Side-chain swaps in a nanobody against a bacterial PIN family toxin

The target is a putative PIN family toxin component of a bacterial toxin-antitoxin system: MSADRPKIRAVFDCMVFLQGAARRESPAGACLLLVELEAVELYLSKEIIAEVRDVLTRPRVKQKFPALTEQLVDRFLAVLEKRAVLIPNVPRVFTYERDLKDEPYINLAIAAGASYLVSRDSDILDLRTPSRPDCDRLRNCAPRLQIVDPVAFLVELRRSEQSRY

The starting nanobody, numbered sequentially along its chain, is: QVQLQESGGGLVQAGGSLRLSCAASGSNIDISLAGWYRQAPGKEREFVAAIFRNGDANYADSVKGRFTISRDNAKNTVYLQMNSLKPEDTAVYYCAVLVYGSDIRSYWGQGTQVTVSS

This is the structural model for those sequences.
């Protein structure tokens, strides 16, 4: 009996979901493929599900990506909710006054014990910068959490494939 | 530009076997993670099996012991051997691959029908 390969534990920000749903071939779309093929264990909260639904159904998003019909968005979210692990109560242990809308993603990553938070948002990515007070506070809450953009996340998969001997 | 061609679907009686193929064509193809998912009428799609570049594989609980995923890197082809088929396996089966290149891209197949009669 062979054991299943461990999944990479991750949280995606809202723009990863939008870009992946709108452009399957994009780096964000490849991140979603990792979830589809169970290489990544994705975490969600009710707060994040609600934000993703809101963003994907905005008139400006529909205008920019006409292929994102309400039916496609509904199916996308249904699959996502089935695949992901829902964390029902996410404590607010990290405050980020500069970017309050991103706190739910950061706090979800902490609560889930995720290894990665995948984002292209500059405010989230700035949390990687040593010597910033917000970076130090995040390290105290989640010392092993890595914040990466989608391309860097995909490179981590490639590196993990090469290191298995 | 990579194109995926799925084949091997069809009608089979319960207890029978089918082998699905997913062939990637194009220039400079280097497949990383590849796999299969399926969607039955009126249901959401579900994971079936995935294979990593090194040959490690993951399976859905519902297919473990009956299905085997494999790959032939020389042919850029991924296979799903499906044994002991049940009516519950009836679905459209989709291939998906992650391809290394100048950047990393995903490709998704159009699907092949598998119908298992009782």
């Amino acid at each position: 009996m062979s054991a299943d390969r461990p999944k990479i534990r991750a949280v995606f920000d809202c723009m990863v979901f939008l870009q992946g749903a709108a452009r399957r071939e994009s780096p964000a779309g490849a991140c979603l493929l990792l979830v589809e093929l169970e290489a990544v264990e994705l975490y969600l909260s009710k707060e994040i599900i609600a934000e993703v639904r809101d963003v994907l159904t905005r008139p400006r998003v529909k205008q920019k990506f006409p292929a994102l019909t309400e039916q496609l968005v509904d199916r996308f979210l249904a699959v996502l909710e089935k695949r992901a692990v829902l964390i029902p109560n996410v404590p607010r242990v990290f405050t980020y006054e500069r970017d309050l809308k991103d706190e739910p993603y950061i706090n979800l990553a902490i609560a889930a014990g995720a290894s990665y938070l995948v984002s292209r948002d500059s405010d989230i990515l700035d949390l990687r910068t040593p010597s910033r007070p917000d970076c130090d506070r995040l390290r105290n809450c989640a010392p092993r959490l890595q914040i990466v953009d989608p391309v860097a996340f995909l490179v981590e998969l490639r590196r993990s494939e090469q290191s298995r001997y | 530009q990579v194109q995926l061609q799925e084949s091997g679907g069809g009608l089979v009686q319960a207890g029978g076997s089918l082998r699905l193929s997913c062939a990637a064509s194009g220039s400079n193809i280097d497949i990383s993670l590849a796999g299969w998912y399926r969607q039955a009428p009126g249901k959401e799609r579900e994971f079936v099996a995935a294979i990593f570049r090194n040959g490690d594989a993951n399976y859905a609980d519902s297919v473990k012991g009956r299905f085997t995923i494999s790959r032939d890197n020389a042919k850029n082809t991924v296979y799903l051997q499906m044994n002991s088929l049940k009516p519950e396996d009836t679905a459209v089966y989709y291939c998906a691959v992650l391809v290394y290149g100048s950047d990393i891209r995903s490709y998704w197949g159009q699907g092949t029908q598998v119908t298992v009669s009782s």

All structures here are computed, and every verdict on binding is a prediction from a modeled interface, not a measurement.

Problem. With the starting nanobody as parent, what follows from swapping alanine 50 to methionine and asparagine 58 to tryptophan, both in CDR2?

Solution. The mutant is much less likely to bind, by the model. Met50 still rests on target Leu37 and reaches Ala39, which binder Phe52 no longer touches. Trp58 lies against target Arg5 and Lys7 but loses the asparagine's hydrogen bond to the Arg5 backbone. Crowding or the missing bond could be responsible.

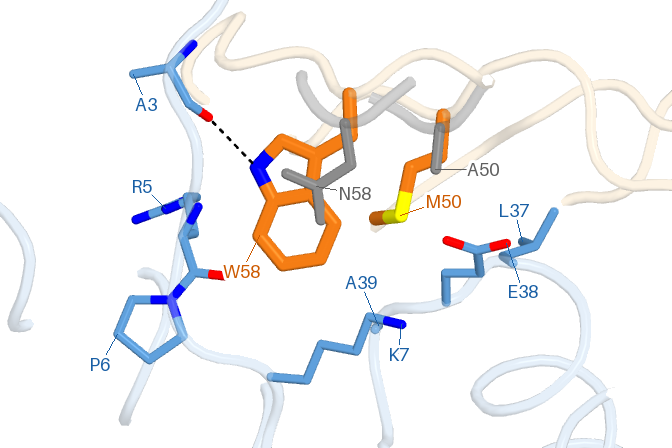
Asparagine 58 to tryptophan and alanine 50 to methionine near target Arg5, Lys7, Leu37 and Ala39, with old side chains gray, new ones orange and target residues blue. The close-ups each come from a single predicted structure, whose polar contacts are dashed; a bond that most other predictions lack is treated as absent in the text.

Problem. What if we swap leucine 33 to phenylalanine in CDR1, phenylalanine 52 to isoleucine in CDR2, and alanine 96 to leucine and isoleucine 104 to lysine in CDR3?

Solution. Binding becomes far less likely, and the model cannot place the mutant reliably. In the parent, binder Leu33 touches target Leu34 and Leu37, Phe52 touches Arg5 and Ala39, Ala96 touches Leu33, and Ile104 touches Leu154. Added bulk or charge may suit these largely nonpolar partners poorly.

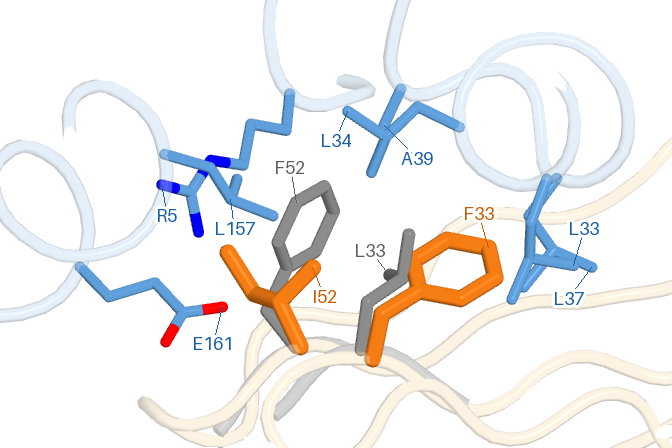
Phenylalanine 52 to isoleucine and leucine 33 to phenylalanine, overlaid on the parent's pose near target Arg5, Leu34 and Leu37.

Problem. What does tyrosine 100 to valine do in CDR3?

Solution. The model finds this mutant about as likely to bind, so the parent stays. Valine keeps the contact with target Arg158 and gives up the hydrogen bond to Glu161, which suggests that bond is dispensable.

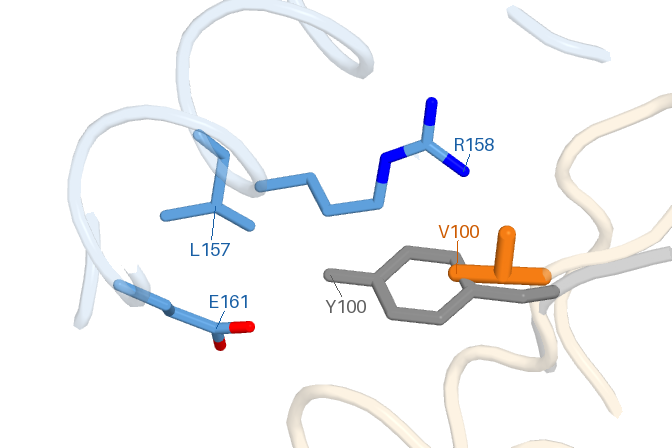
Tyrosine 100 to valine beside target Arg158 and Glu161.

Problem. How does a mutant fare with aspartate 30 to glycine, leucine 33 to valine, phenylalanine 52 to tyrosine and isoleucine 104 to leucine?

Solution. It is much less likely to bind, by the model. Gly30 loses a faint contact with target Arg158, but the other swapped residues keep their partners, and Tyr52 adds a hydrogen bond to the backbone of target Glu38. The contacts leave so large a drop unexplained.

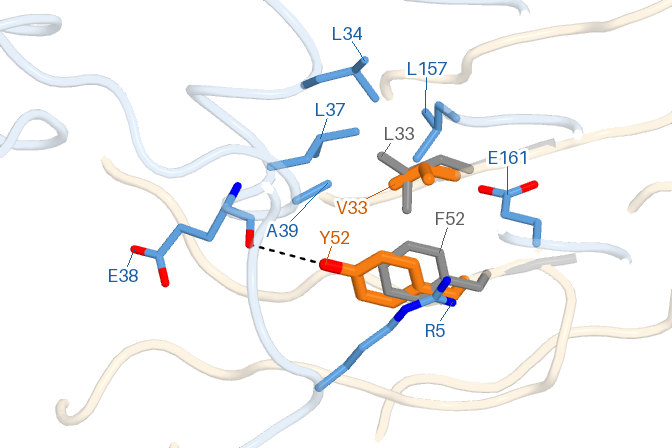
Phenylalanine 52 to tyrosine and leucine 33 to valine near target Leu34, Leu37 and Glu38.

Problem. And tyrosine 100 to arginine?

Solution. By the model, this one is less likely to bind. Like valine, arginine touches target Arg158 without bonding to Glu161. Since valine is tolerated, the probable cost is placing one positive charge beside another.

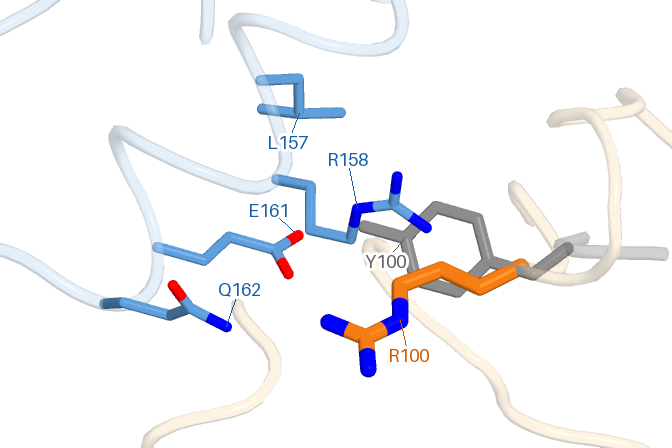
Tyrosine 100 to arginine near target Arg158 and Glu161.

Problem. What comes of aspartate 30 to glutamate with isoleucine 31 to valine in CDR1?

Solution. The mutant is more likely to bind, by the model, and becomes the parent. Where aspartate only grazes target Arg158, the longer glutamate forms a salt bridge. The backbones of binder Leu33 and Arg53 also gain hydrogen bonds to target Glu161. Position 31 has no lasting target contact either way, so the bridge is a plausible cause, though the swaps are not separated.

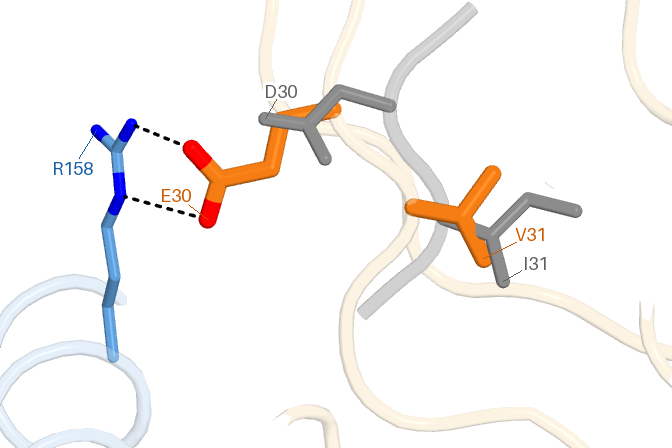
Aspartate 30 to glutamate and isoleucine 31 to valine, with target Arg158.

Problem. What happens with phenylalanine 52 to asparagine?

Solution. Binding is less likely, by the model. The parent's ring lies against target Arg5, Ala39, Leu157 and Glu161, whereas asparagine merely brushes Glu161, and the newly gained backbone bonds to Glu161 disappear. A small polar side chain apparently cannot fill this space.

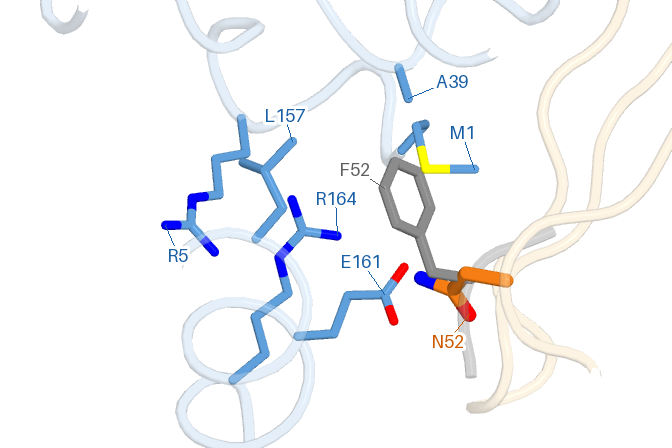
Phenylalanine 52 to asparagine among target Arg5, Ala39, Leu157 and Glu161.

Problem. Suppose we swap arginine 53 to tyrosine in CDR2 and serine 106 to histidine in CDR3?

Solution. The model makes this mutant far less likely to bind. Tyr53 keeps its backbone bond to target Glu161 and leans on that residue. His106 retains serine's contacts with target Arg24, Ala30 and Leu33, adding Gly29 and a bond to the Ala30 backbone, while binder Leu98 leaves target Leu154. The ring at 106 may be too bulky, but the swap at 53 could also matter.

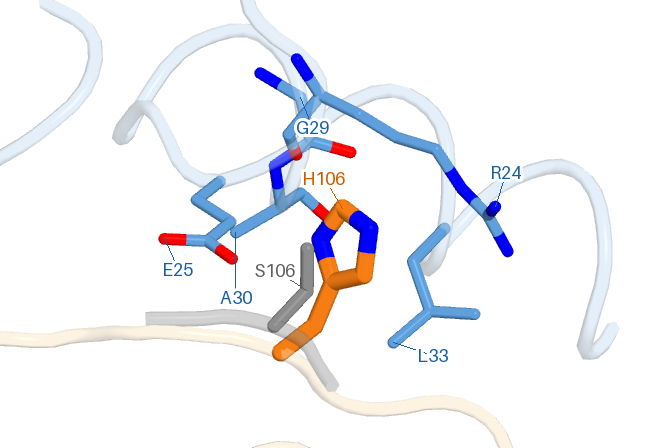
Serine 106 to histidine near target Arg24, Gly29, Ala30 and Leu33.

Problem. What about aspartate 56 to serine in CDR2 with tyrosine 100 to methionine?

Solution. This pair is less likely to bind, by the model. Ser56 replaces salt bridges to target Arg5 and Arg164 with a hydrogen bond to Arg5. Met100 still touches target Arg158 but lacks the bond that this parent's tyrosine makes to the Leu154 backbone. Given valine's earlier result at 100, the lost bridges seem the likelier cost.

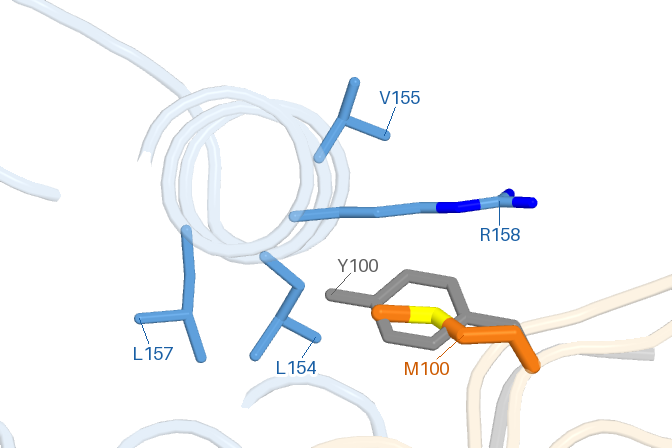
Tyrosine 100 to methionine near target Leu154 and Arg158.

Problem. What does serine 106 to alanine do alone?

Solution. It makes the nanobody more likely to bind, by the model, and is carried forward. Alanine stays against target Ala30 and Leu33. Serine's bond to the backbone of target Arg24 goes, but binder Trp108 now bonds there, and Ala106 pairs backbone to backbone with target Glu25. A small nonpolar side chain seems to let the chain settle here.

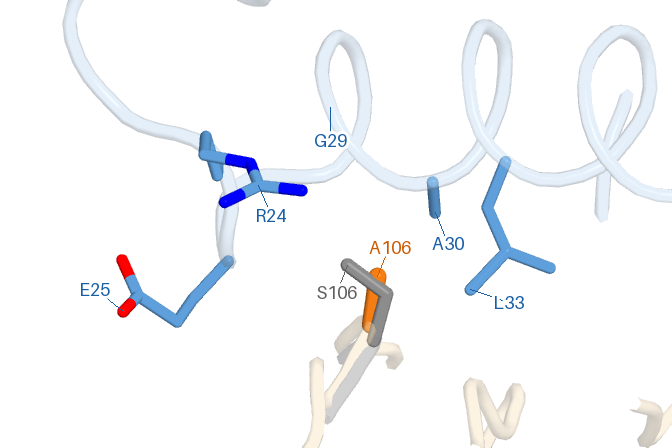
Serine 106 to alanine near target Arg24, Glu25, Ala30 and Leu33.

Problem. How do arginine 53 to tyrosine and tyrosine 100 to glutamate fare together?

Solution. By the model, the mutant is much less likely to bind. Glu100 forms a salt bridge with target Arg158 but loses both the packing and the hydrogen bond at Leu154. Tyr53 keeps its backbone bond to target Glu161, while binder Leu33 loses its own. The new bridge evidently does not offset the other changes.

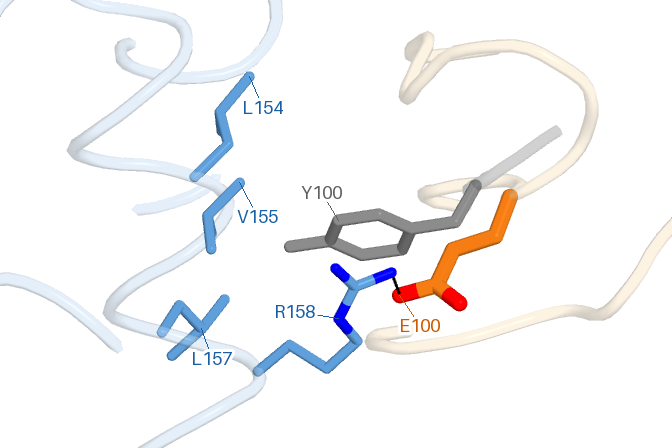
Tyrosine 100 to glutamate near target Leu154 and Arg158.

Problem. What does one methyl group do, in glycine 35 to alanine in CDR1?

Solution. The mutant is less likely to bind, by the model. Alanine presses on target Leu37, which glycine hardly meets, but binder Leu33 loses target Leu34, Ala39 and its backbone bond to Glu161. The methyl may nudge the surfaces out of register.

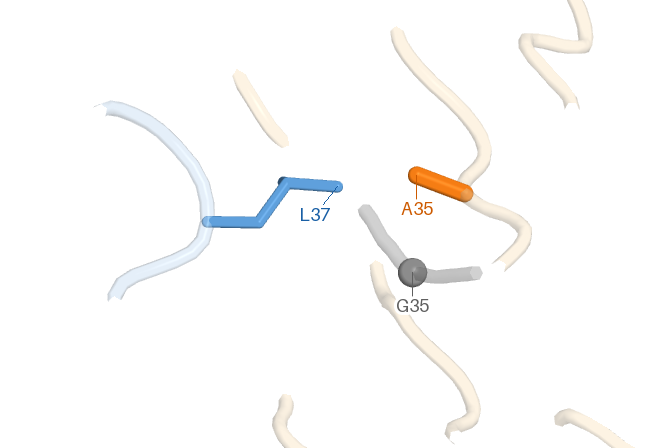
Glycine 35 to alanine beside target Leu37.

Problem. What if we combine serine 32 to alanine, aspartate 56 to glutamate, leucine 98 to lysine and alanine 106 to leucine?

Solution. Binding is far less likely, by the model, and no dependable pose emerges. In the parent, binder Ser32 bonds to target Glu161, Asp56 bridges to Arg5, Leu98 touches Leu154, and Ala106 sits against Ala30 and Leu33. Charge at 98 or bulk at 106 could be the trouble.

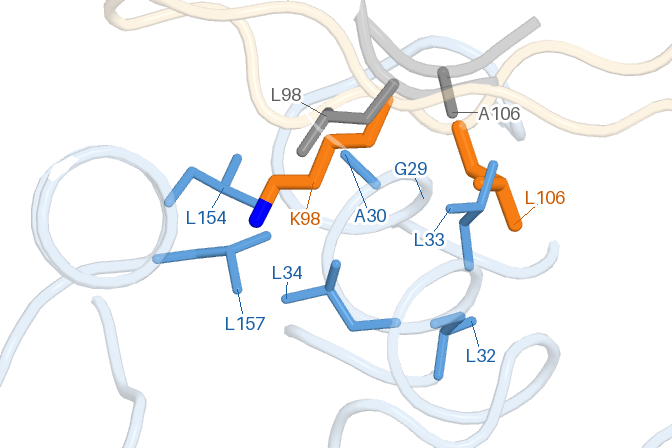
Alanine 106 to leucine and leucine 98 to lysine, overlaid on the parent's pose near target Ala30, Leu33 and Leu154.

Problem. What results from leucine 33 to valine with arginine 53 to tyrosine?

Solution. The model judges it less likely to bind. The shorter Val33 keeps target Leu34 and Leu37 but misses Ala39. Tyr53 rests on target Glu161 without the former backbone bond, and binder Asn54 loses its bond to that residue too. Either swap could loosen this region.

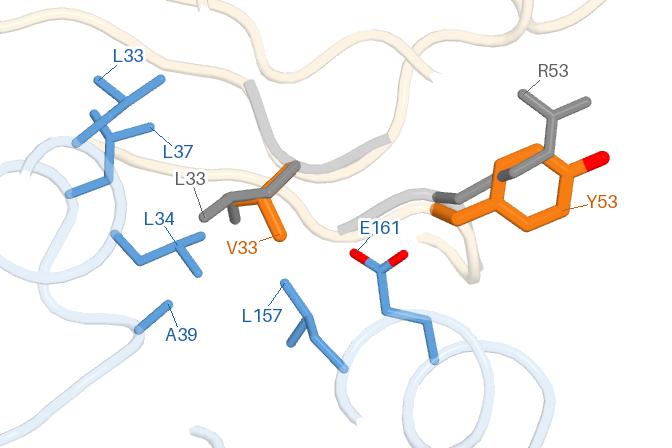
Leucine 33 to valine and arginine 53 to tyrosine near target Leu37, Ala39 and Glu161.

Problem. What of glutamate 30 to aspartate, leucine 33 to arginine, alanine 57 to threonine and alanine 96 to glycine?

Solution. This mutant is less likely to bind, by the model. Asp30 keeps the bridge to target Arg158, so here the shorter acid can reach, and Thr57 stays peripheral. Arg33 bridges to target Glu161 but abandons Leu37, and Gly96 scarcely meets target Leu33. Lost nonpolar packing may outweigh the added charge pair.

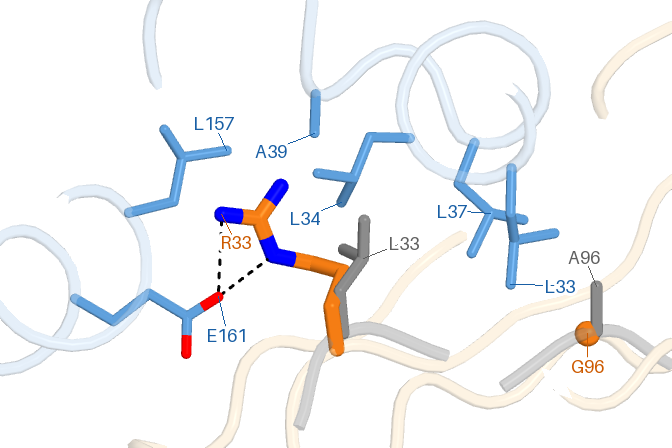
Leucine 33 to arginine and alanine 96 to glycine near target Leu33, Leu37 and Glu161.

Problem. What happens with asparagine 54 to alanine, alanine 57 to proline, tyrosine 59 to glutamate and leucine 98 to tryptophan?

Solution. The mutant is much less likely to bind, by the model, and its placement is uncertain. Alanine cannot make Asn54's side-chain bond to the backbone of target Glu161, and tryptophan may overfill the space by target Leu154. Binder positions 57 and 59 only skim target Asp4 in the parent, though proline could distort their loop.

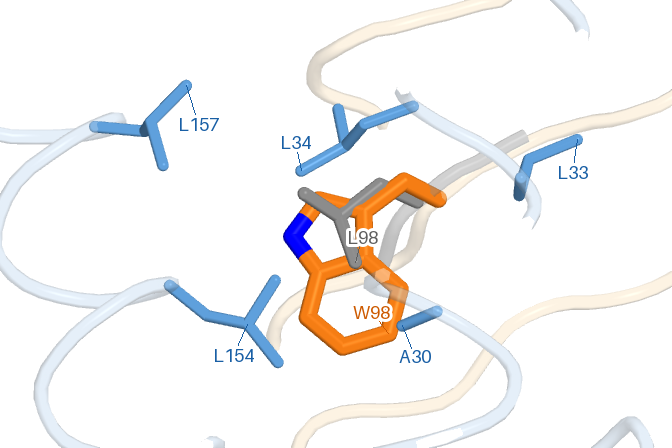
Leucine 98 to tryptophan near target Leu34, Leu154 and Leu157.

Problem. And serine 32 to leucine, phenylalanine 52 to tryptophan, asparagine 54 to serine and tyrosine 100 to phenylalanine?

Solution. By the model, this mutant is more likely to bind, and it becomes the parent. Leu32 trades a hydrogen bond to target Glu161 for packing against Leu157, Arg158 and Glu161. Trp52 extends to target Ile8, and Ser54 bonds to Glu161 and touches Tyr165. Phe100 loses its hydrogen bond but adds target Val155. Binder Leu33 sheds some contacts, while Arg53 gains target Tyr165. Broader packing probably helps, though no single swap can be credited.

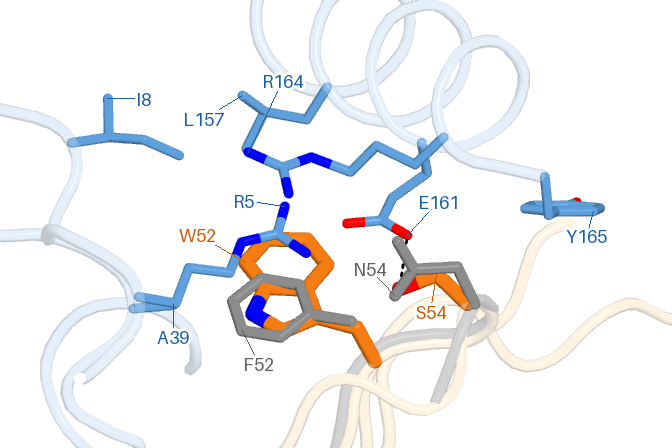
Phenylalanine 52 to tryptophan and asparagine 54 to serine near target Ile8, Glu161 and Tyr165.

Problem. What does leucine 32 to lysine do?

Solution. It leaves the nanobody less likely to bind, by the model. Lysine bridges to target Glu161 but brings its charge close to Arg158 and gives up leucine's packing. Binder Trp52 and Arg53 also lose target Ile8 and Tyr165, respectively. This spot appears to prefer an uncharged side chain.

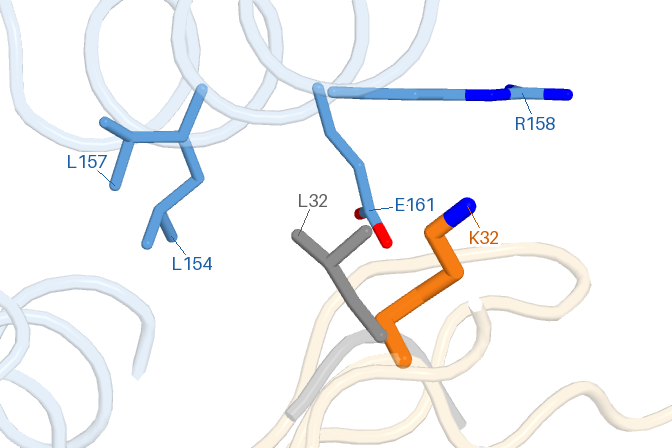
Leucine 32 to lysine near target Leu157, Arg158 and Glu161.

The best design is the standing parent, carrying Glu30, Val31, Leu32, Trp52, Ser54, Phe100 and Ala106. The model places it confidently and finds it far more likely to bind than the start: QVQLQESGGGLVQAGGSLRLSCAASGSNIEVLLAGWYRQAPGKEREFVAAIWRSGDANYADSVKGRFTISRDNAKNTVYLQMNSLKPEDTAVYYCAVLVFGSDIRAYWGQGTQVTVSS

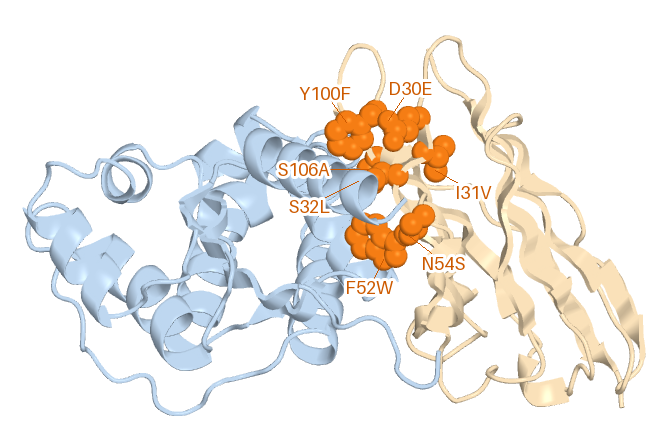
The final complex, with the target pale blue, the binder pale orange and side chains that differ from the start as orange spheres.

The predictions favor close nonpolar packing on two target helices. Against target Ala30, Leu33 and Leu37, that means binder Leu33 and framework Phe47 and Trp108, with small residues at 35, 50, 96 and 106. Against the helix from target Leu154 to Glu161, it means binder Leu32, Phe100 and Ile104. Binder position 52 suits a large hydrophobic ring reaching target Arg5 and Ala39.

Around this packing, the favored design pairs acids at binder 30 and 56 with target Arg158 and with Arg5 and Arg164, respectively. Binder Arg53, Ser54 and Asn58 hydrogen-bond to target Tyr165, Glu161 and the Arg5 backbone.

The predictions argue against positive charge at binder 32 or 100, a small polar residue at 52, and enlarging Gly35. Bulk at 106 and tyrosine at 53 look unfavorable too, though they appear only alongside other swaps. Mutants that trade packing for a salt bridge repeatedly come out less likely to bind, by the model.